# Mutations in an antibody Fv modelled against an archaeal peptidyl-tRNA hydrolase

Target, peptidyl-tRNA hydrolase from unclassified Candidatus Bathyarchaeota: MCIVLRMDLGMSTGKLIAQAAHAAVGASDLGKKENHKAWRNWRDKGAKKVSLEAESLKELKELQSKAVDLDIVNIIIQDAGHTEVPTGTITALGLGPDKSDLLDKVTGSLPLI

Starting Fv: VH: EVQLQQSGAELVKPGASVKLSCTASGFNITDEATHWVKQRPEQGLEWIGRISLKYDLIKYDPKFQGKATITADTSSNSAYLQLSSLTSEDTAVYYCSRDDDGIDMAYWGQGTLVTVSA VL: DIQMTQSPSSLSASLGGKVTITCKASQDVTFLLAWYQHKPGKGPRLLIHYLDELNPGIPSRFSGSGSGRDYSFSISNLEPEDIATYYCLQHYKPRTFGGGTKLEIK

Here is the predicted structure of the unmutated complex.
Amino acid sequence: MCIVLRMDLGMSTGKLIAQAAHAAVGASDLGKKENHKAWRNWRDKGAKKVSLEAESLKELKELQSKAVDLDIVNIIIQDAGHTEVPTGTITALGLGPDKSDLLDKVTGSLPLI
Amino acid sequence: EVQLQQSGAELVKPGASVKLSCTASGFNITDEATHWVKQRPEQGLEWIGRISLKYDLIKYDPKFQGKATITADTSSNSAYLQLSSLTSEDTAVYYCSRDDDGIDMAYWGQGTLVTVSA
Amino acid sequence: DIQMTQSPSSLSASLGGKVTITCKASQDVTFLLAWYQHKPGKGPRLLIHYLDELNPGIPSRFSGSGSGRDYSFSISNLEPEDIATYYCLQHYKPRTFGGGTKLEIK
């Protein structure tokens, strides 16, 4: 599972962690329903999560489009409006769970957090 | 200078098959996905499927499964759409299109008319 | 499969005016929505991609917006060359066009 966070929004460490948590729950729920075999394998192997940086909304849109074209489970996280950014702000992208080789095709060039 | 040149109009009988071509110039078909789109007379656009040689993936809309076969040939820099068991519902203009650096279906061919008539 | 309900199916407007076309999706497609212009005898032309981003070479009088399941496309300062059929496209799962909107100018 890869979690891509928008680092251009000036979110605090606590907010970044909360958004990453939303992405992890959302991607796991979708993976369980839509890609159950990959999801089960991921759960059985320790549910590994990797956090990565995106520098803009445009970059996050491009990553999502690539994930769709590779049949990777993906979820956009929008802020609920009780936080440091405006309501509806796109803060994170959850990818997978899926095979590391497939996820690397989408995120392999992104910096780790 | 990026162009997609499609093959000429086809007049075919019901039950036959037809193979349409889409030849790329100004780019290599291995660089970006190629799509096929159908437009029936006086109707809207329907996505048939895509081929990505870069990722070795072919995907179809479920309603074209068994009707359409998408292939590509790197030596001729061309993509193909084969339609089988033709009926009057297959009478349409067929477009090929390609992505451009993550932008979906950014470039389009001129279209090929297929007419299915007894 | 995601259904796209585009409205209106046709409209007529005056030169220099503004029109708005809508697409409603059966589920949230986020920013994976595009708008195409289609004229007879030609292939479709990409106008807007990723919800609200102009394709290079497209005039700024074209715009897109939306959220959730509701998406809008607008043309301001209508010109004669804008006579066409317009389509939305979702490319989230896997790809569905709207039914199209025929634009006529009086």
């Amino acid at each position: 599972m890869c979690i891509v966070l928008r680092m251009d929004l000036g979110m605090s460490t606590g907010k970044l962690i909360a958004q990453a948590a939303h992405a992890a729950v959302g991607a796991s729920d979708l993976g369980k329903k839509e890609n159950h075999k990959a999801w089960r394998n991921w759960r059985d192997k320790g549910a590994k999560k990797v956090s990565l940086e995106a520098e803009s909304l445009k970059e996050l849109k491009e990553l999502q489009s690539k994930a769709v074209d590779l049949d990777i489970v993906n979820i956009i996280i929008q802020d609920a409006g009780h936080t440091e950014v405006p309501t509806g702000t796109i803060t994170a992208l959850g990818l997978g769970p899926d095979k590391s080789d497939l996820l690397d095709k989408v995120t392999g060039s992104l910096p780790l957090i | 200078e990026v162009q997609l040149q499609q093959s000429g109009a086809e007049l075919v009988k019901p039950g036959a098959s037809v193979k349409l071509s889409c030849t790329a110039s100004g780019f290599n078909i291995t660089d970006e996905a190629t799509h096929w789109v159908k437009q029936r007379p006086e109707q809207g656009l329907e996505w048939i499927g895509r081929i990505s040689l870069k990722y070795d993936l072919i995907k179809y809309d479920p309603k074209f499964q068994g009707k359409a076969t998408i292939t590509a040939d790197t030596s001729s820099n061309s993509a193909y759409l084969q339609l089988s068991s033709l009926t009057s519902e297959d009478t349409a203009v067929y477009y090929c299109s390609r992505d451009d650096d993550g932008i979906d279906m950014a470039y389009w061919g001129q279209g090929t008319l297929v007419t299915v008539s007894a | 499969d995601i259904q796209m309900t585009q409205s209106p199916s046709s409209l007529s407007a005056s030169l220099g005016g503004k029109v708005t076309i809508t697409c409603k999706a059966s589920q949230d497609v986020t920013f994976l929505l595009a708008w195409y212009q289609h004229k007879p005898g030609k292939g479709p032309r990409l106008l807007i991609h990723y919800l609200d981003e102009l394709n290079p070479g497209i005039p700024s009088r074209f715009s897109g917006s939306g959220s959730g399941r509701d998406y809008s496309f607008s043309i301001s300062n209508l010109e004669p060359e804008d006579i066409a059929t317009y389509y939305c496209l979702q490319h989230y799962k896997p790809r569905t066009f709207g039914g199209g909107t025929k634009l006529e100018i009086k």

The target site comprised a helical stretch from Lys61 to Leu70, neighbouring helical residues Leu30 and Glu34, a strand from Asn74 to Gln78, and loop residues Asp71 and Ile90. All structures and binding effects described here were computed, not measured. Numbering is sequential along each chain, and antibody residues are labelled heavy-chain or light-chain. Each round was compared with the reference, the best design up to that point.

Round 1. Light-chain Leu32→Glu + Asp52→Glu replaced a CDR-L1 leucine lying against target Gln64, Ser65 and Val68, and a CDR-L2 aspartate paired with target Lys61. Predicted binding was much weaker, and no reliable complex emerged. Burying a charge beside Val68 may have been costly, although the mutations were not separated.

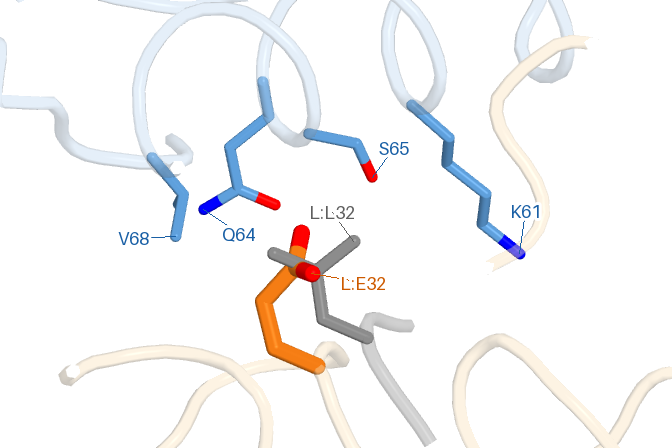
Light-chain Leu32→Glu near target Lys61, Gln64, Ser65 and Val68, with the old side chain gray, the new one orange and target residues blue. These views use one predicted model apiece and draw its polar contacts as dashes; the text counts only contacts that most of the models share.

Round 2. Heavy-chain Leu57→Gly removed a CDR-H2 side chain that touched target Leu70. Predicted binding became far weaker, with the placement of the Fv left uncertain. Glycine probably sacrificed a useful hydrophobic contact and may have loosened the loop.

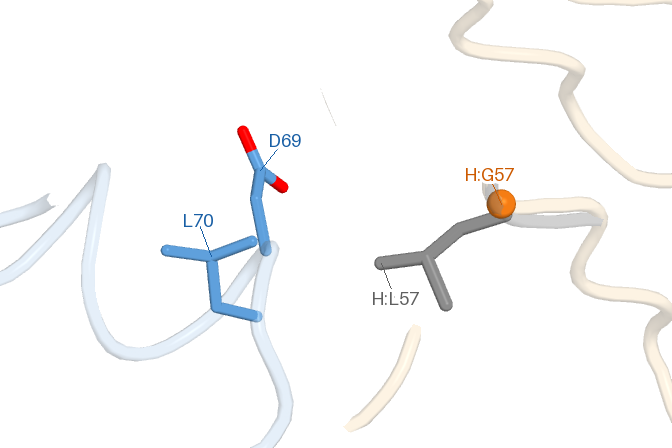
Heavy-chain Leu57→Gly beside target Asp69 and Leu70.

Round 3. Light-chain Phe31→Tyr added a hydroxyl to a CDR-L1 ring nestled among target Leu57, Lys61, Ile76 and Ile90. The result was much weaker predicted binding and no dependable binding geometry. This largely nonpolar patch may have offered the hydroxyl neither room nor a partner.

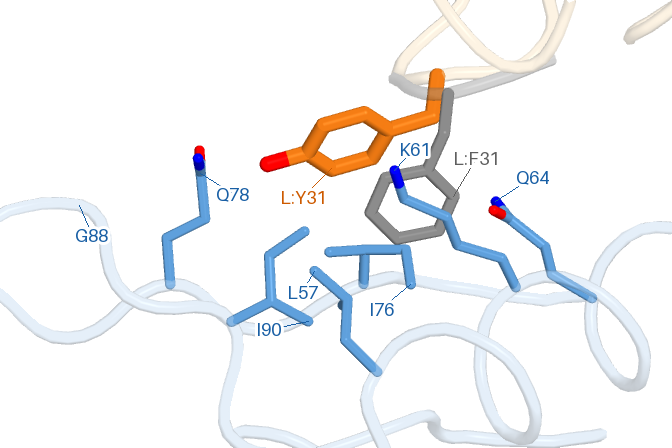
Light-chain Phe31→Tyr among target residues including Leu57, Lys61, Ile76 and Ile90.

Round 4. Heavy-chain Leu57→Phe enlarged the side chain facing target Leu70. Predicted binding was about the same, and the reference stood. The ring kept that contact and also reached Asp71. Together with round 2, this suggested that hydrophobic bulk mattered more than exact shape.

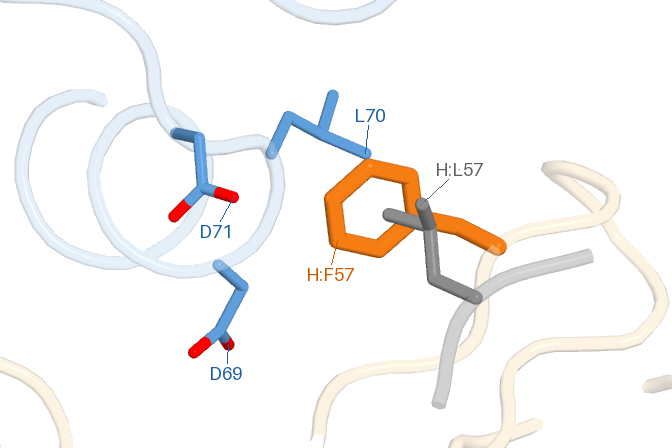
Heavy-chain Leu57→Phe near target Asp69, Leu70 and Asp71.

Round 5. Heavy-chain Arg50→Tyr + Lys59→His altered two CDR-H2 residues. The arginine had engaged both the carboxylate and backbone of target Asp69, while the lysine formed a salt bridge with Asp71. Predicted binding was far weaker, and the complex could not be modelled with confidence. Withdrawing two positive charges from an acidic patch was the likely cause.

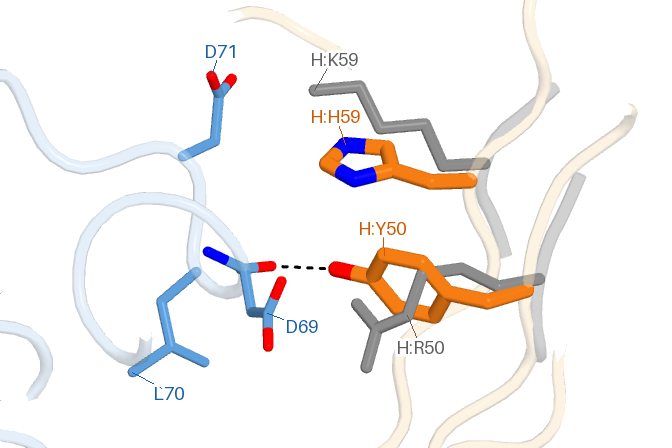
Heavy-chain Arg50→Tyr + Lys59→His facing target Asp69, Leu70 and Asp71.

Round 6. Heavy-chain Asp104→Lys reversed a CDR-H3 charge lying close to target Asp69. Predicted binding was stronger, and this design became the reference. The lysine formed a salt bridge with Asp69 and rested against Ser65, apparently turning repulsion into attraction. Elsewhere, light-chain Tyr92 gained a hydrogen bond to the target Asn74 backbone, and light-chain Leu32 lost contact with target Val68.

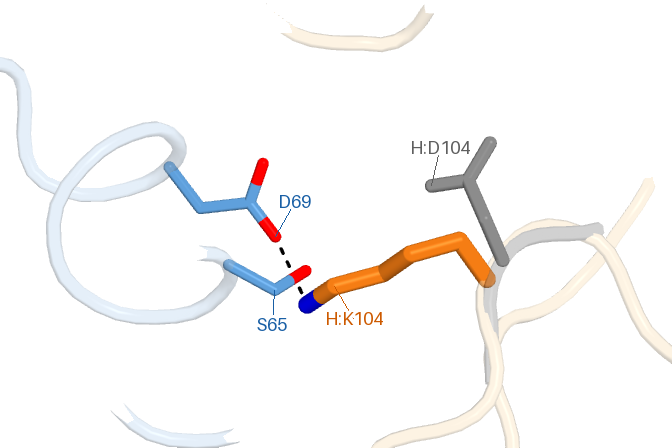
Heavy-chain Asp104→Lys beside target Ser65 and Asp69.

Round 7. Light-chain Leu32→Pro + Asp52→Trp replaced the residues touching target Gln64 and Ser65 and bridging to Lys61, respectively. Predicted binding came out weaker. Neither new residue held a lasting target contact, and the Fv shifted, separating heavy-chain Tyr55 from target Leu70 and light-chain Phe31 from target Ile76. The lost charge, the lost packing or proline's backbone constraint could each have contributed.

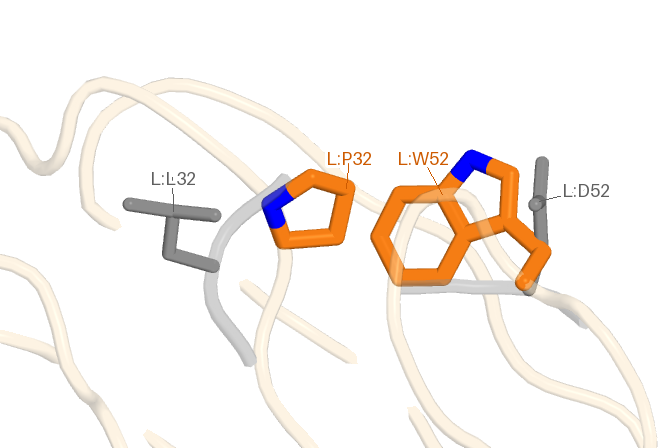
Light-chain Leu32→Pro + Asp52→Trp, with the old binder overlaid on the new pose and no target residue near enough to draw.

Round 8. Heavy-chain Gly102→Ala added a methyl group at a CDR-H3 position without a persistent target contact. Stronger predicted binding made this the new reference. The alanine touched target Glu62, while the hydrogen bond from light-chain Tyr92 to target Asn74 disappeared. The added packing, or a less flexible loop, may have accounted for the gain.

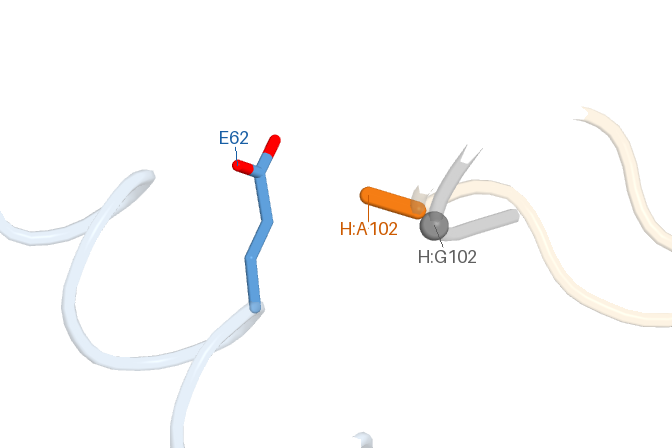
Heavy-chain Gly102→Ala next to target Glu62.

Round 9. Light-chain Tyr92→Asp replaced a CDR-L3 ring lying on target Val68. Predicted binding was much weaker. The aspartate only grazed Val68, and light-chain Thr30 and Tyr50 lost their hydrogen bonds to target Gln64 and Lys61, respectively. A short acidic side chain probably covered little surface and may have been repelled by target Glu34.

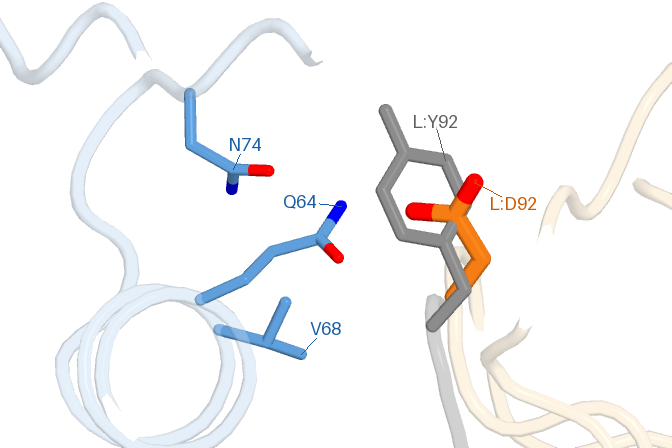
Light-chain Tyr92→Asp near target Gln64, Val68 and Asn74.

Round 10. Light-chain Thr30→Met changed a CDR-L1 residue hydrogen-bonded to target Gln64. Predicted binding grew stronger, and the mutation was carried forward. Methionine made a backbone hydrogen bond with Gln64 and reached Ile75 and Ile76, probably benefiting from their nonpolar surface. The Fv also moved: heavy-chain Lys104 gained a hydrogen bond to target Ser65, and heavy-chain Ala102 left target Glu62.

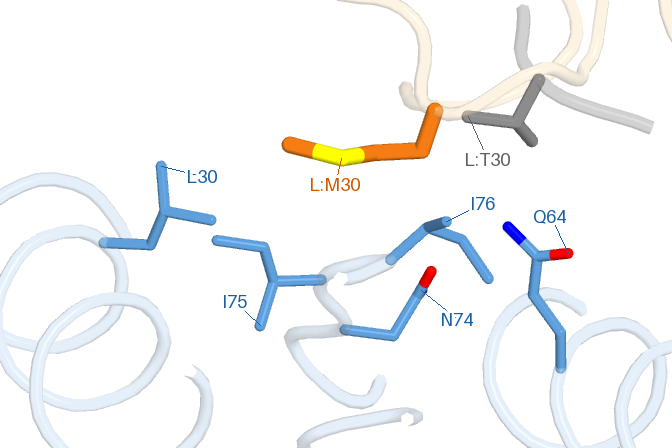
Light-chain Thr30→Met near target Leu30, Gln64, Asn74, Ile75 and Ile76.

Round 11. Light-chain Phe31→Leu replaced the ring, which now contacted target Ile76, Gln78 and Ile90. Predicted binding was essentially unchanged, and phenylalanine was retained. Leucine touched the same three residues, suggesting that the patch needed a nonpolar side chain but not necessarily an aromatic one.

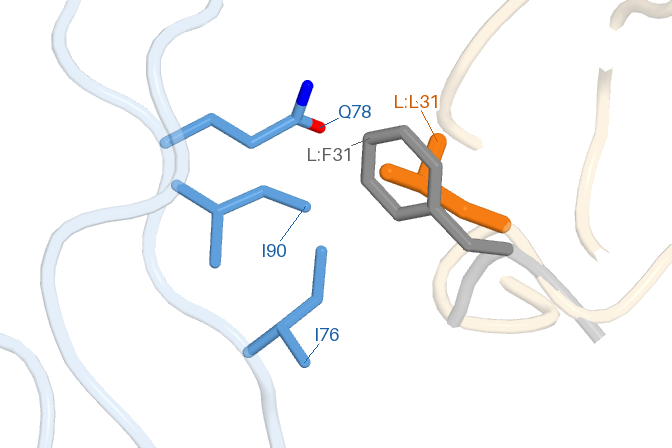
Light-chain Phe31→Leu against target Ile76, Gln78 and Ile90.

Round 12. Light-chain Leu51→Val + Tyr92→Arg changed a CDR-L2 residue with no regular target contact and the tyrosine, which now lay against target Asn74 and bonded to its backbone. The pair gave stronger predicted binding and entered the reference. The arginine formed a salt bridge with target Glu34, while the valine remained out of contact. Light-chain Leu32 regained target Val68, and heavy-chain Lys59 lost its bridge to target Asp71. The new charge pair was a plausible explanation, but neither mutation was tested alone.

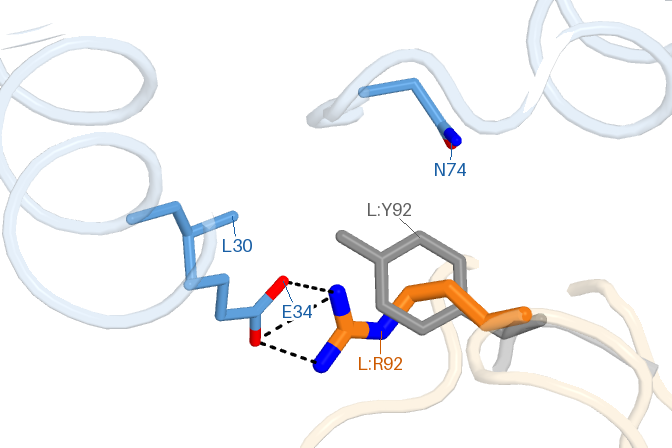
Light-chain Tyr92→Arg near target Leu30, Glu34 and Asn74.

Round 13. Heavy-chain Tyr55→Phe removed the hydroxyl from a CDR-H2 ring resting on target Asp69 and Leu70. Predicted binding hardly differed, so the reference was kept. Both contacts persisted, implying that the hydroxyl contributed little.

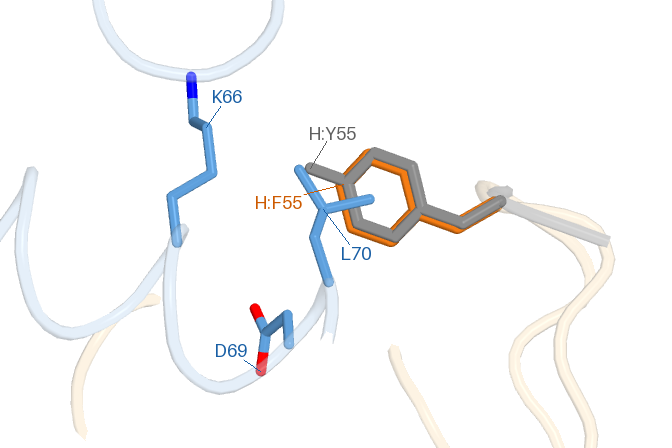
Heavy-chain Tyr55→Phe near target Lys66, Asp69 and Leu70.

Round 14. Heavy-chain Arg50→Lys replaced a residue that hydrogen-bonded to the target Asp69 backbone and now paired with Asp71. Predicted binding was comparable, and arginine stayed. Lysine reproduced both interactions, so either long cationic side chain appeared adequate.

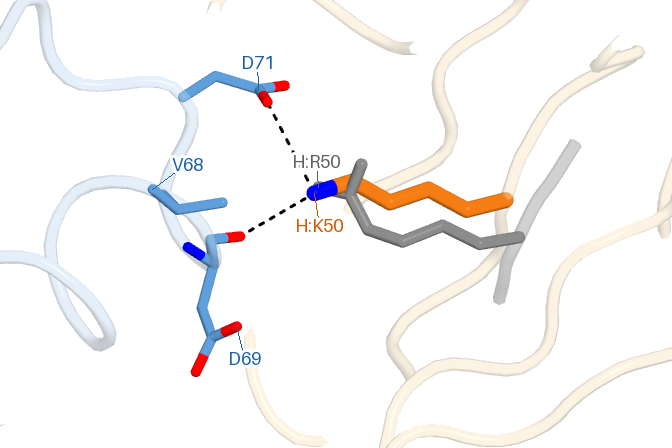
Heavy-chain Arg50→Lys near target Val68, Asp69 and Asp71.

Round 15. Heavy-chain Tyr55→Glu + light-chain Tyr50→Trp replaced the ring on target Asp69 and Leu70 and a CDR-L2 ring that touched target Lys61 and Gln64, hydrogen-bonding to the latter. Predicted binding remained about level, and neither mutation was adopted. Glutamate kept only the Leu70 contact. Tryptophan preserved the Lys61 contact and Gln64 hydrogen bond and reached Ile90. Both may have been neutral, or their effects may have cancelled.

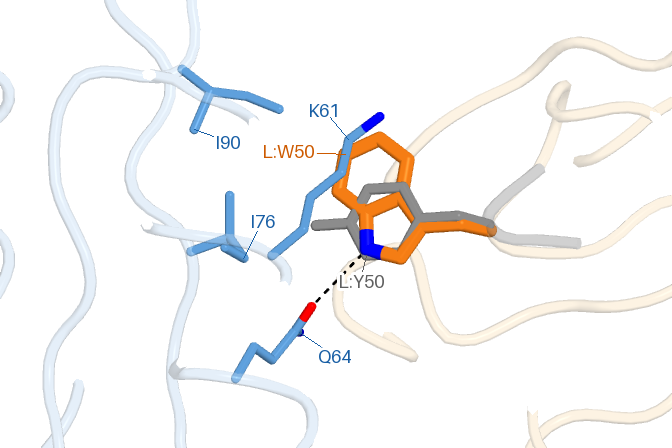
Light-chain Tyr50→Trp near target Lys61, Gln64, Ile76 and Ile90.

Round 16. Heavy-chain Tyr55→Val + light-chain Leu32→Ala shortened the side chains covering target Asp69 and Leu70, and target Gln64 and Val68, respectively. Predicted binding was far weaker. Valine retained Leu70 alone, and alanine scarcely reached Gln64, although several polar contacts formed elsewhere. Because heavy-chain position 55 had accepted other replacements, the lost leucine was the likelier cause, though this round could not establish that.

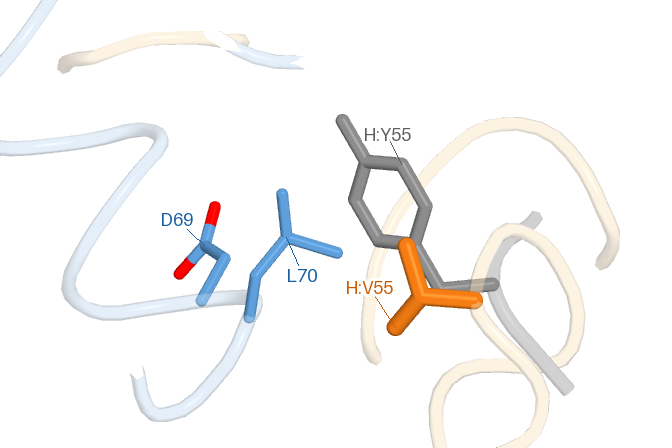
Heavy-chain Tyr55→Val beside target Asp69 and Leu70.

Round 17. Light-chain Leu32→Thr changed only the residue lying against target Gln64 and Val68. Weaker predicted binding followed. Threonine made only marginal contact with either, suggesting that leucine's length and nonpolar tip were needed to reach the helix.

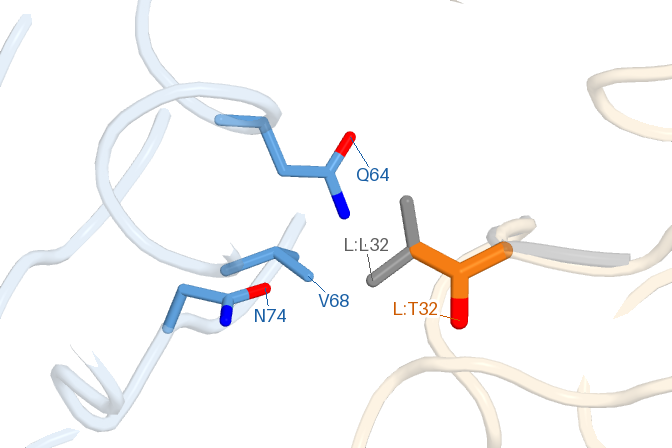
Light-chain Leu32→Thr near target Gln64, Val68 and Asn74.

The best design was that of round 12, carrying heavy-chain Gly102→Ala + Asp104→Lys and light-chain Thr30→Met + Leu51→Val + Tyr92→Arg. Its interface was modelled with confidence, and its predicted binding was much stronger than that of the starting Fv.

Final Fv: VH: EVQLQQSGAELVKPGASVKLSCTASGFNITDEATHWVKQRPEQGLEWIGRISLKYDLIKYDPKFQGKATITADTSSNSAYLQLSSLTSEDTAVYYCSRDDDAIKMAYWGQGTLVTVSA VL: DIQMTQSPSSLSASLGGKVTITCKASQDVMFLLAWYQHKPGKGPRLLIHYVDELNPGIPSRFSGSGSGRDYSFSISNLEPEDIATYYCLQHRKPRTFGGGTKLEIK

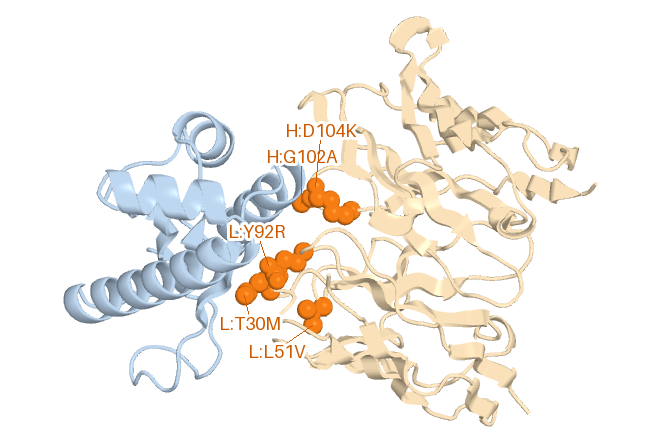
The final complex, with the target pale blue, the binder pale orange and side chains differing from the start shown as orange spheres.

Overall, the predictions favored positive charge opposite the target's acidic residues: lysine at heavy-chain 104 for Asp69, arginine or lysine at heavy-chain 50 for Asp69 and Asp71, and probably arginine at light-chain 92, alongside light-chain Lys93, for Glu34. Light-chain Glu53 paired with target Lys61 but was never varied.

They also favored nonpolar side chains with enough reach: methionine at light-chain 30 against target Ile75 and Ile76, phenylalanine or leucine at light-chain 31 against Ile76 and Ile90, leucine at light-chain 32 against Gln64 and Val68, and leucine or phenylalanine at heavy-chain 57 against Leu70. Alanine was preferred to glycine at heavy-chain 102, even though its target contact did not last, while heavy-chain 55 appeared more permissive. The features to avoid, according to the predictions, were aspartate at heavy-chain 104 or light-chain 92, loss of both CDR-H2 positive charges, tyrosine at light-chain 31, and shortened side chains at light-chain 32 or heavy-chain 57.